# Editing a nanobody against a DUF3151 protein

The surface this nanobody covers is mostly helical, with a short loop running through it and hydrophobic side chains lying among charged ones. It belongs to a DUF3151 domain-containing protein from Actinomycetota.

Target sequence: MSDEALVDALSQAVISGRRDAVAAVVADWPRHLAGWACLGDLGRDPMESYAAYRVGYHRGLDRLRQSGWRGSGYVRWQHPTNRGFLRSLAGLARIADLIGEQDEAERCELFLHQLDPGWSHTLLEEST

Starting nanobody: QVQLVESGGGLVQPGRSLRLSCAASGYTVSYGYTAWYRQAPGKQRELVASIYGSGYINYADSVKGRFTISRDNGKNTVYLQMNSLKPEDTAVYYCNVGFYEYWGQGTQVTVSS

A model of the two together, with the target as the first chain:
């Protein structure tokens, strides 16, 4: 795969448990959505997580639009290339709920199920 | 490599207390998100309590007022003090850091007369 170096670098950074290692990988590959999701997962407070997830989400929407997605059509977890985007959107849902932004939390949850009708947050336990 | 070791589970009578510990290596608990989850037989894993490096804390409604999450940064350990235990608290309790990134093996808590 043409991005094996990226996937390995991110995996090693995540294994290290160091947020700064993950951040360094994301700085080298800022369009890699899974990198932003990982950075969000390792946030030092809810707002740091939120910001990282927001970038992964935003760039994911850009990627979908560039590939011809028009607001319909599935983006399913079973396809690994979708997982960075779905993780970012799921992270936004979690943080929005945590901080009391209930309209955004609901919007994110509905959107997750629109993209993948079989969505469940338990899928995130498989992404390690 | 991140490793999480839970301890402190056991069999206790209703109304009693237990303190769970999660000792971390390879992850600094004062810098990030740490949470306790639990899973009862046949049920999905659910959040019990969480603490961020900043000190921001959240509890599930079912445990508010009874459970307290805390940490000892010098020991790189997070605790769950569980008071006034009820049979419905029976579950395997898991330590989690990094929002699903890293999990411990779990420790069993059984509350039964």
């Amino acid at each position: 795969m043409s991005d094996e170096a990226l996937v390995d670098a991110l995996s090693q950074a995540v294994i290290s448990g160091r947020r700064d290692a993950v951040a360094a990988v994301v700085a080298d590959w800022p369009r890699h959505l899974a990198g932003w999701a990982c950075l969000g997962d390792l946030g030092r407070d809810p707002m740091e997580s939120y910001a990282a997830y927001r970038v992964g989400y935003h760039r994911g929407l850009d990627r979908l639009r560039q590939s011809g997605w028009r607001g319909s059509g599935y983006v399913r977890w079973q396809h690994p290339t979708n997982r960075g985007f779905l993780r970012s959107l799921a992270g936004l849902a979690r943080i929005a709920d945590l901080i009391g932004e209930q309209d955004e939390a609901e919007r994110c949850e509905l959107f997750l199920h629109q993209l993948d009708p079989g969505w469940s947050h338990t899928l995130l336990e498989e992404s390690t | 490599q991140v490793q999480l070791v839970e301890s402190g589970g056991g069999l206790v009578q209703p109304g009693r207390s237990l303190r769970l510990s999660c000792a971390a290596s390879g992850y600094t608990v004062s810098y990030g998100y740490t949470a306790w989850y639990r899973q009862a037989p046949g049920k999905q894993r659910e959040l019990v309590a969480s603490i961020y490096g900043s000190g921001y804390i959240n509890y599930a409604d079912s445990v508010k007022g009874r459970f307290t999450i805390s940490r000892d940064n010098g020991k790189n350990t997070v605790y769950l003090q569980m008071n006034s235990l009820k049979p419905e608290d029976t579950a395997v309790y898991y330590c989690n850091v990094g929002f699903y990134e890293y999990w411990g093996q779990g420790t069993q808590v059984t509350v039964s007369s």

Numbering is sequential along each chain, with no antibody scheme applied. All structures and binding outcomes here are in silico predictions, not measurements.

At the start, the binder's CDR2 loop lies against target D45, P46 and L98. Its CDR3 reaches target V14, D41, R87, R94, I95, L124 and E125. Each round edits the current lead, initially this starting design, and is judged against it.

## Round 1: Y27R

Binder Y27, in CDR1, only grazes target G17 and L42. With arginine there, the binder is predicted to bind less strongly, and the edit is dropped. The variant has no reliable pose. A flexible, charged chain may suit these uncharged neighbours less well than a ring does.

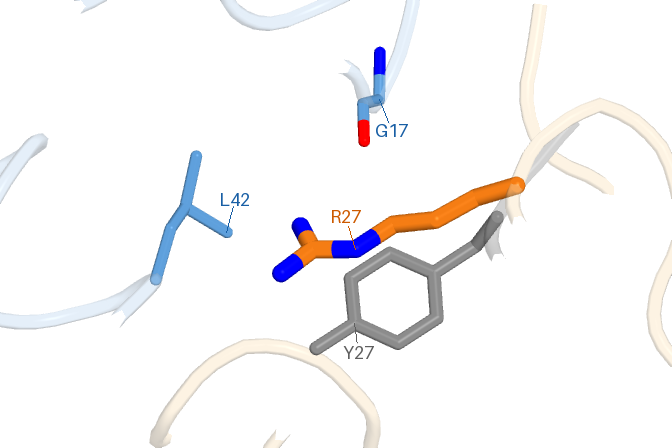
Y27R overlaid on the earlier pose near target G17 and L42, with the old side chain gray, the new one orange and target residues blue. In every panel, a dashed line is a polar contact in that particular model; only those that persist from model to model count as bonds in the text.

## Round 2: F99W

Binder F99, in CDR3, rests on target D41, R94 and I95. Predicted affinity goes down with tryptophan, so F99 stays. The variant cannot be placed with confidence, perhaps because the larger indole outgrows a space that fits a phenyl ring.

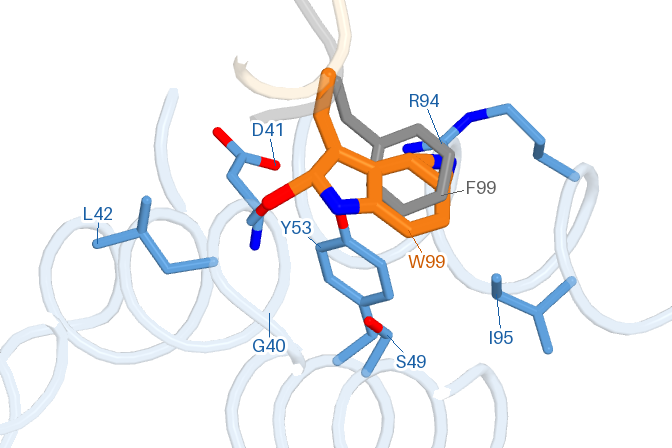
F99W with target residues including D41, R94 and I95.

## Round 3: E101L

Binder E101, in CDR3, forms a salt bridge with target R87 but also presses against the like-charged D41. The predicted consequence of E101L is stronger binding, and this variant becomes the current lead. Leucine lies against target D41 and L42. Removing the repulsion and adding hydrophobic contact probably outweigh the lost salt bridge.

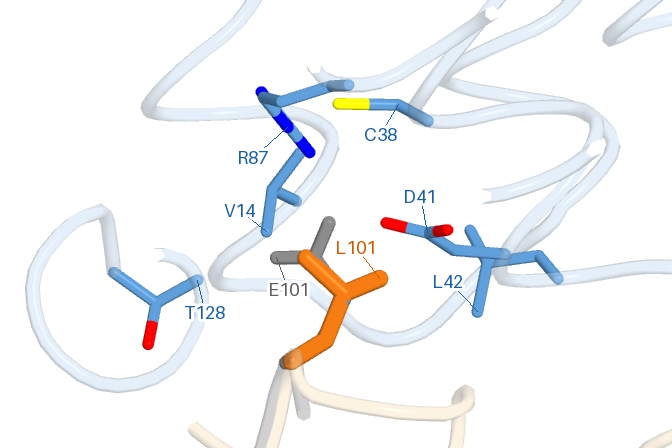
E101L with target residues including D41, L42 and R87.

## Round 4: Y100H

Binder Y100, in CDR3, sits against target L124 and E125. Given histidine instead, the binder is expected to bind about as strongly, and the lead is unchanged. H100 keeps only the L124 contact, which suggests that tyrosine's contact with E125 adds little here.

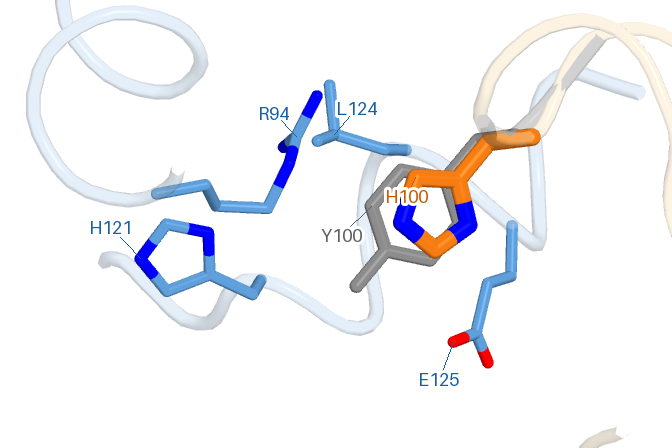
Y100H with target R94, H121, L124 and E125.

## Round 5: Y56G and L101F

Binder Y56, in CDR2, covers target P46 and L98, while binder L101 meets target D41 and L42. Predicted affinity falls sharply, and both edits are discarded. No dependable pose emerges. Glycine removes a ring from a hydrophobic patch and phenylalanine may crowd its site, but their effects cannot be separated.

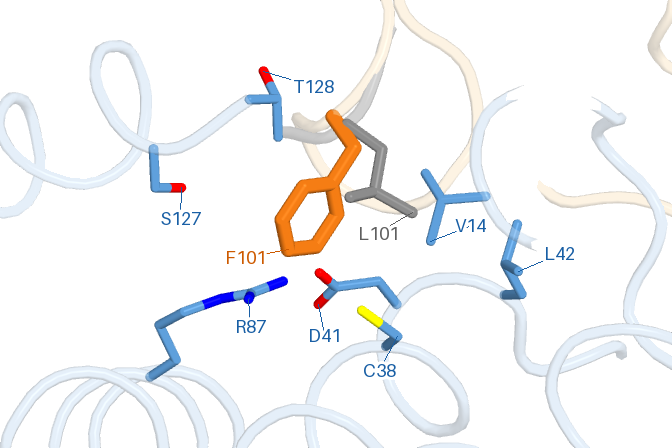
L101F overlaid on the earlier pose near target D41, L42 and R87.

## Round 6: Y52R

Binder Y52, in CDR2, lies along the target loop from G43 to P46. The modelled result is much weaker binding, so the lead stands. Although target D45 offers an opposite charge, the variant finds no convincing pose. The site probably favors a flat, uncharged ring.

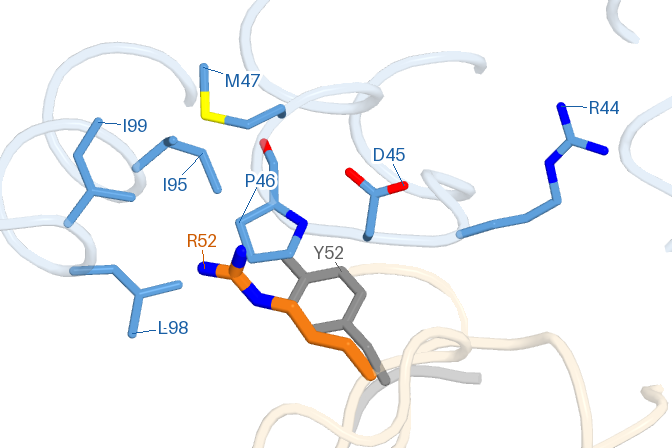
Y52R overlaid on the earlier pose near target R44, D45 and P46.

## Round 7: Y52F

This edit removes just the hydroxyl from the same binder tyrosine, which lines target G43 to P46. The binder is now predicted to bind more strongly, and Y52F is carried forward. F52 keeps target R44, D45 and P46, trading G43 for I95, while binder Q1 gains contact with target I15. Without a polar tip, the ring may settle more easily against the hydrophobic I95.

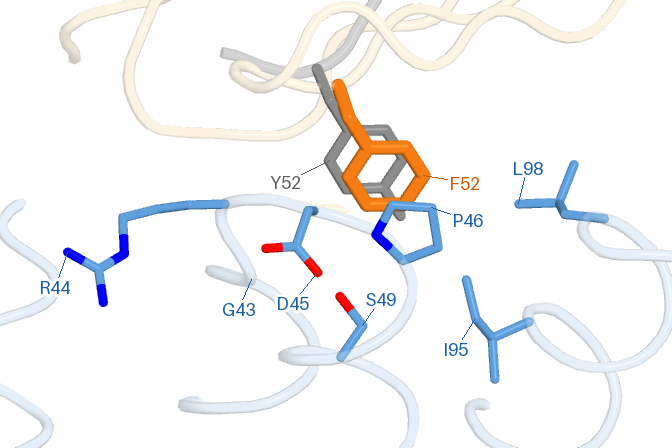
Y52F with target residues including R44, D45, P46 and I95.

## Round 8: G32W, N96P and L101T

Binder G32, in CDR1, brushes target G43 and R44, and binder N96, in CDR3, brushes target R94. Binder L101 rests on target D41 and L42. Computed affinity drops steeply, and none of the edits is kept. The pose is uncertain. Tryptophan's bulk, proline's backbone constraint and threonine's smaller hydrophobic surface are all possible causes.

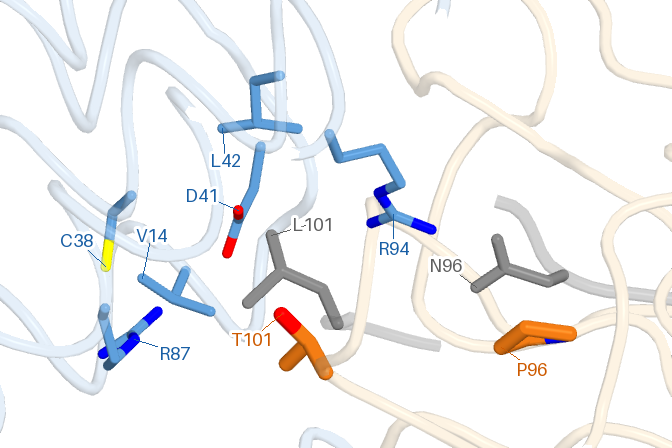
L101T and N96P with target residues including D41, L42 and R94.

## Round 9: Y102V

Binder Y102, in CDR3, lies against target V14 and hydrogen-bonds to its backbone. The expected effect of Y102V is weakened binding, so tyrosine stays. Valine makes no lasting target contact, and binder L101 loses its contact with target D41. The likely cost is that these contacts go with nothing to replace them.

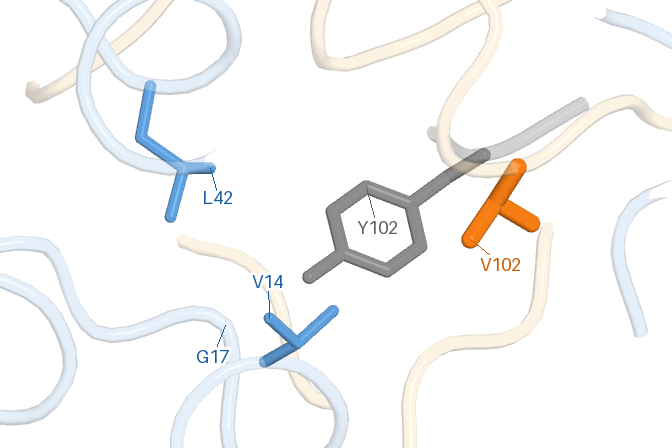
Y102V with target V14, G17 and L42.

## Round 10: Y100H and Y102L

In the current lead, binder Y100 touches target R94 and L124 and hydrogen-bonds to H121, while binder Y102 holds target V14. Edited at both positions, the binder is predicted to bind more strongly and becomes the current lead.

H100 hydrogen-bonds to target D41 and touches L124, while L102 has no stable contact. Binder L101 shifts from target L42 to V14, binder V2 replaces Q1 against target I15, and binder S54 gains a hydrogen bond to the target R44 backbone. Unlike in round 9, new contacts may compensate for losing Y102. Y100H alone made little difference in an earlier lead, but neither edit can be credited separately here.

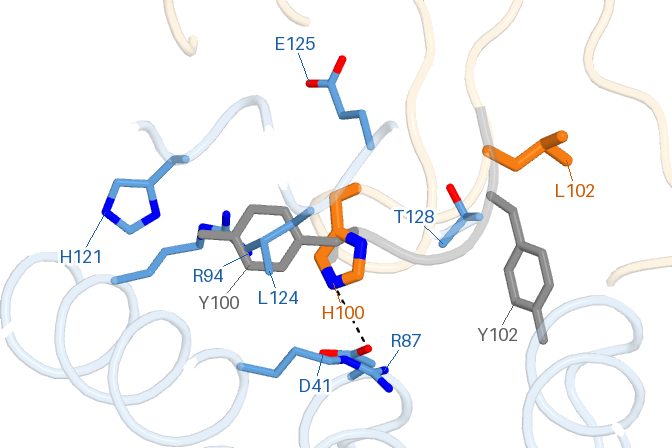
Y100H and Y102L with target residues including D41, H121 and L124.

## Round 11: V29I, G32V and G98A

In the binder's CDR1, V29 has no persistent target contact and G32 skims target G43. Binder G98, in CDR3, skims target D41. Predicted affinity rises, and all three edits are carried forward. V32 and A98 each add a faint touch on target L42, I29 makes no steady contact, and binder V2 leaves target I15. These contacts hardly explain the gain, though replacing glycines may stiffen the loops.

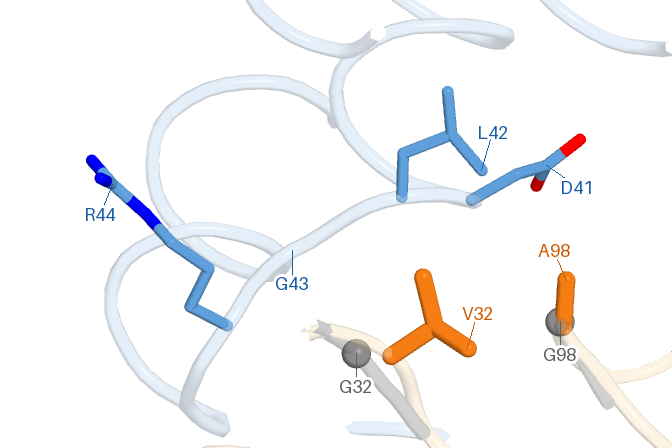
G32V and G98A with target D41, L42, G43 and R44.

## Round 12: S54T

Binder S54, in CDR2, touches target D45 and hydrogen-bonds to the target R44 backbone through both its own backbone and its hydroxyl. The predicted consequence is essentially preserved binding, and the lead keeps serine. Threonine retains both bonds and adds packing against R44, so its extra methyl seems merely tolerated.

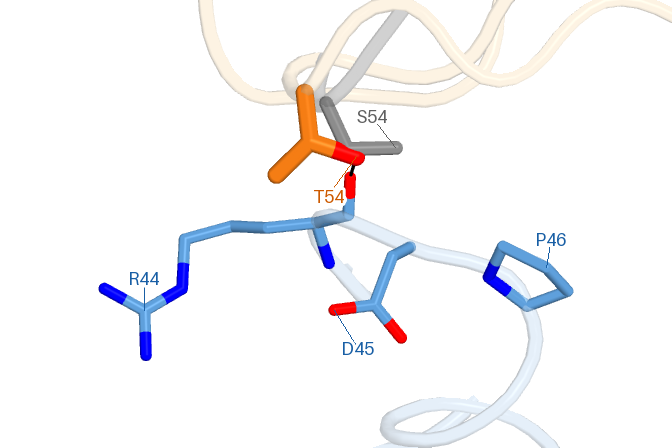
S54T with target R44, D45 and P46.

## Round 13: S54V

Valine now replaces the same binder serine, with its two hydrogen bonds to target R44. This binder is expected to bind far less strongly and is set aside. V54 has no steady contact, binder F52 and G53 lose target R44, and binder N58 loses target L98. Valine is shaped much like threonine but lacks the hydroxyl, which points to that group as an anchor for CDR2.

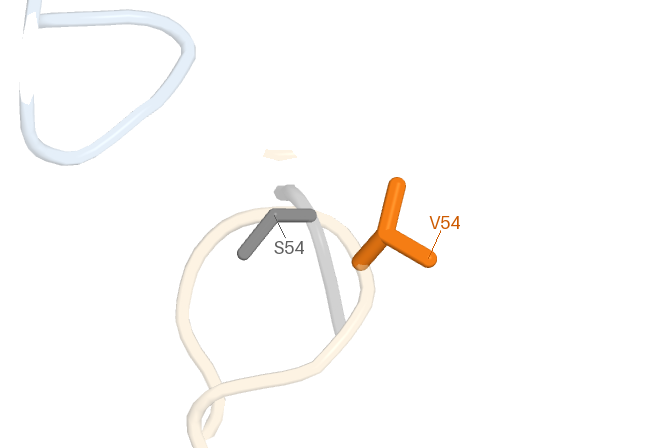
S54V with the old binder overlaid on the new pose and no target residue close enough to draw.

## Round 14: Y56F

Binder Y56 now rests on target P46. Modelled affinity stays about level with phenylalanine, so the lead is unchanged. F56 touches target P46 and L98, suggesting that the ring supplies the contact and the hydroxyl is dispensable.

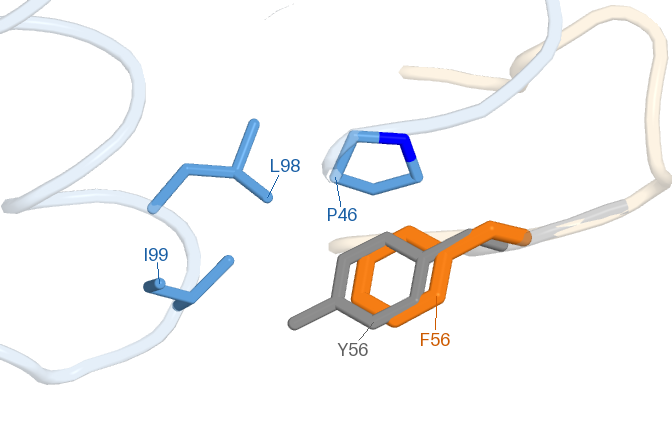
Y56F with target P46, L98 and I99.

## Round 15: A98I and H100Y

Binder A98 lightly touches target D41 and L42. Binder H100 hydrogen-bonds to target D41 and the L124 backbone, and lies against L124 and E125. The computed outcome is greatly weakened binding, and both edits are dropped. No trustworthy pose is found. Isoleucine may be too bulky, or histidine's bonds may now matter, although earlier leads accommodated tyrosine.

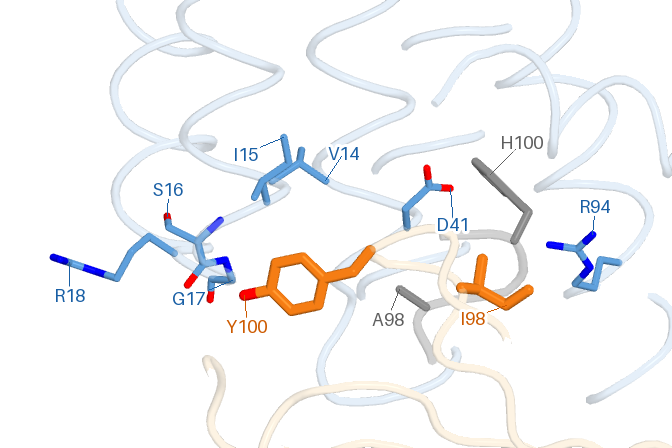
H100Y and A98I overlaid on the earlier pose, with target residues including V14, D41 and R94.

## Round 16: F52Y, Y56H and F99L

Binder F52 contacts target R44, D45, P46 and L98, binder Y56 contacts target P46, and binder F99 contacts target D41, R94 and I95. With all three edited, the binder is predicted to bind much less strongly, and the lead stands. The pose is again unresolved. F52Y reverses the favorable edit of round 7, but the smaller side chains at 56 and 99 could also contribute.

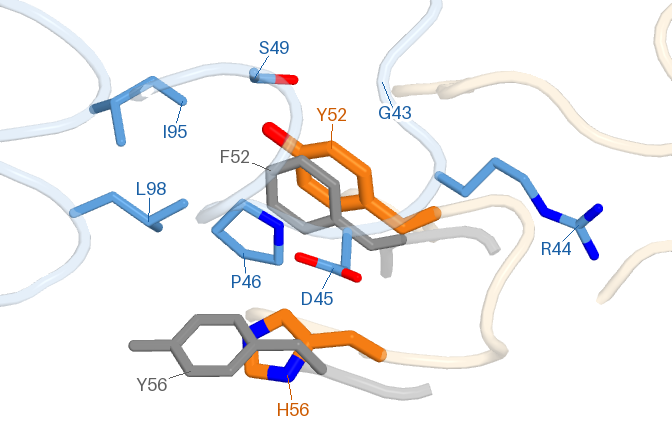
F52Y and Y56H with target residues including R44, D45, P46 and L98.

## The final design

The best design is the lead from round 11, carrying V29I, G32V, Y52F, G98A, Y100H, E101L and Y102L. It is predicted to bind far more strongly than the start, with a confidently modelled interface.

Final nanobody: QVQLVESGGGLVQPGRSLRLSCAASGYTISYVYTAWYRQAPGKQRELVASIFGSGYINYADSVKGRFTISRDNGKNTVYLQMNSLKPEDTAVYYCNVAFHLLWGQGTQVTVSS

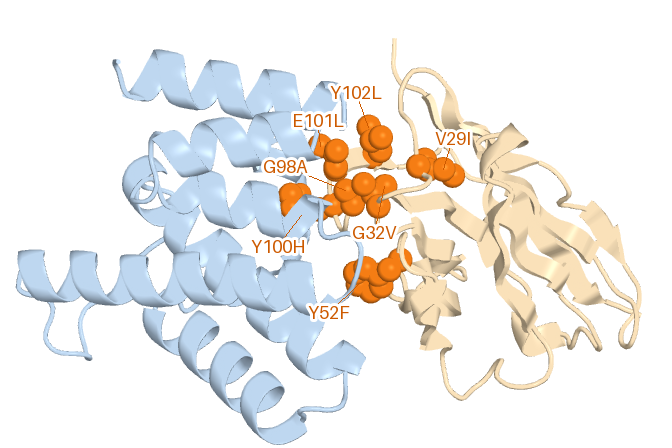
The final complex, with the target pale blue, the binder pale orange and side chains that differ from the start as orange spheres.

## What this target wants from a binder

Along the target's R44 to P46 loop and nearby L98, the predictions favor phenylalanine at binder position 52 and a small hydroxyl side chain, serine or threonine, at 54. Binder G53 adds a backbone hydrogen bond, and tyrosine or phenylalanine serves at 56.

Around target D41, they favor phenylalanine at binder 99, reaching target R94 and I95, and leucine over glutamate at 101, which ends up against target V14 and T128. Histidine at binder 100 bridges target D41 and L124, though its support comes from a paired edit. Likewise, binder I29, V32 and A98 are supported only as a group. At the edges, binder Y27 covers target I15 and G17, and framework R45 and W103 meet target E125.

The predictions argue against arginine at binder 27 or 52, tryptophan at 99, losing the hydroxyl at 54, and giving up the Y102 contacts without gaining others.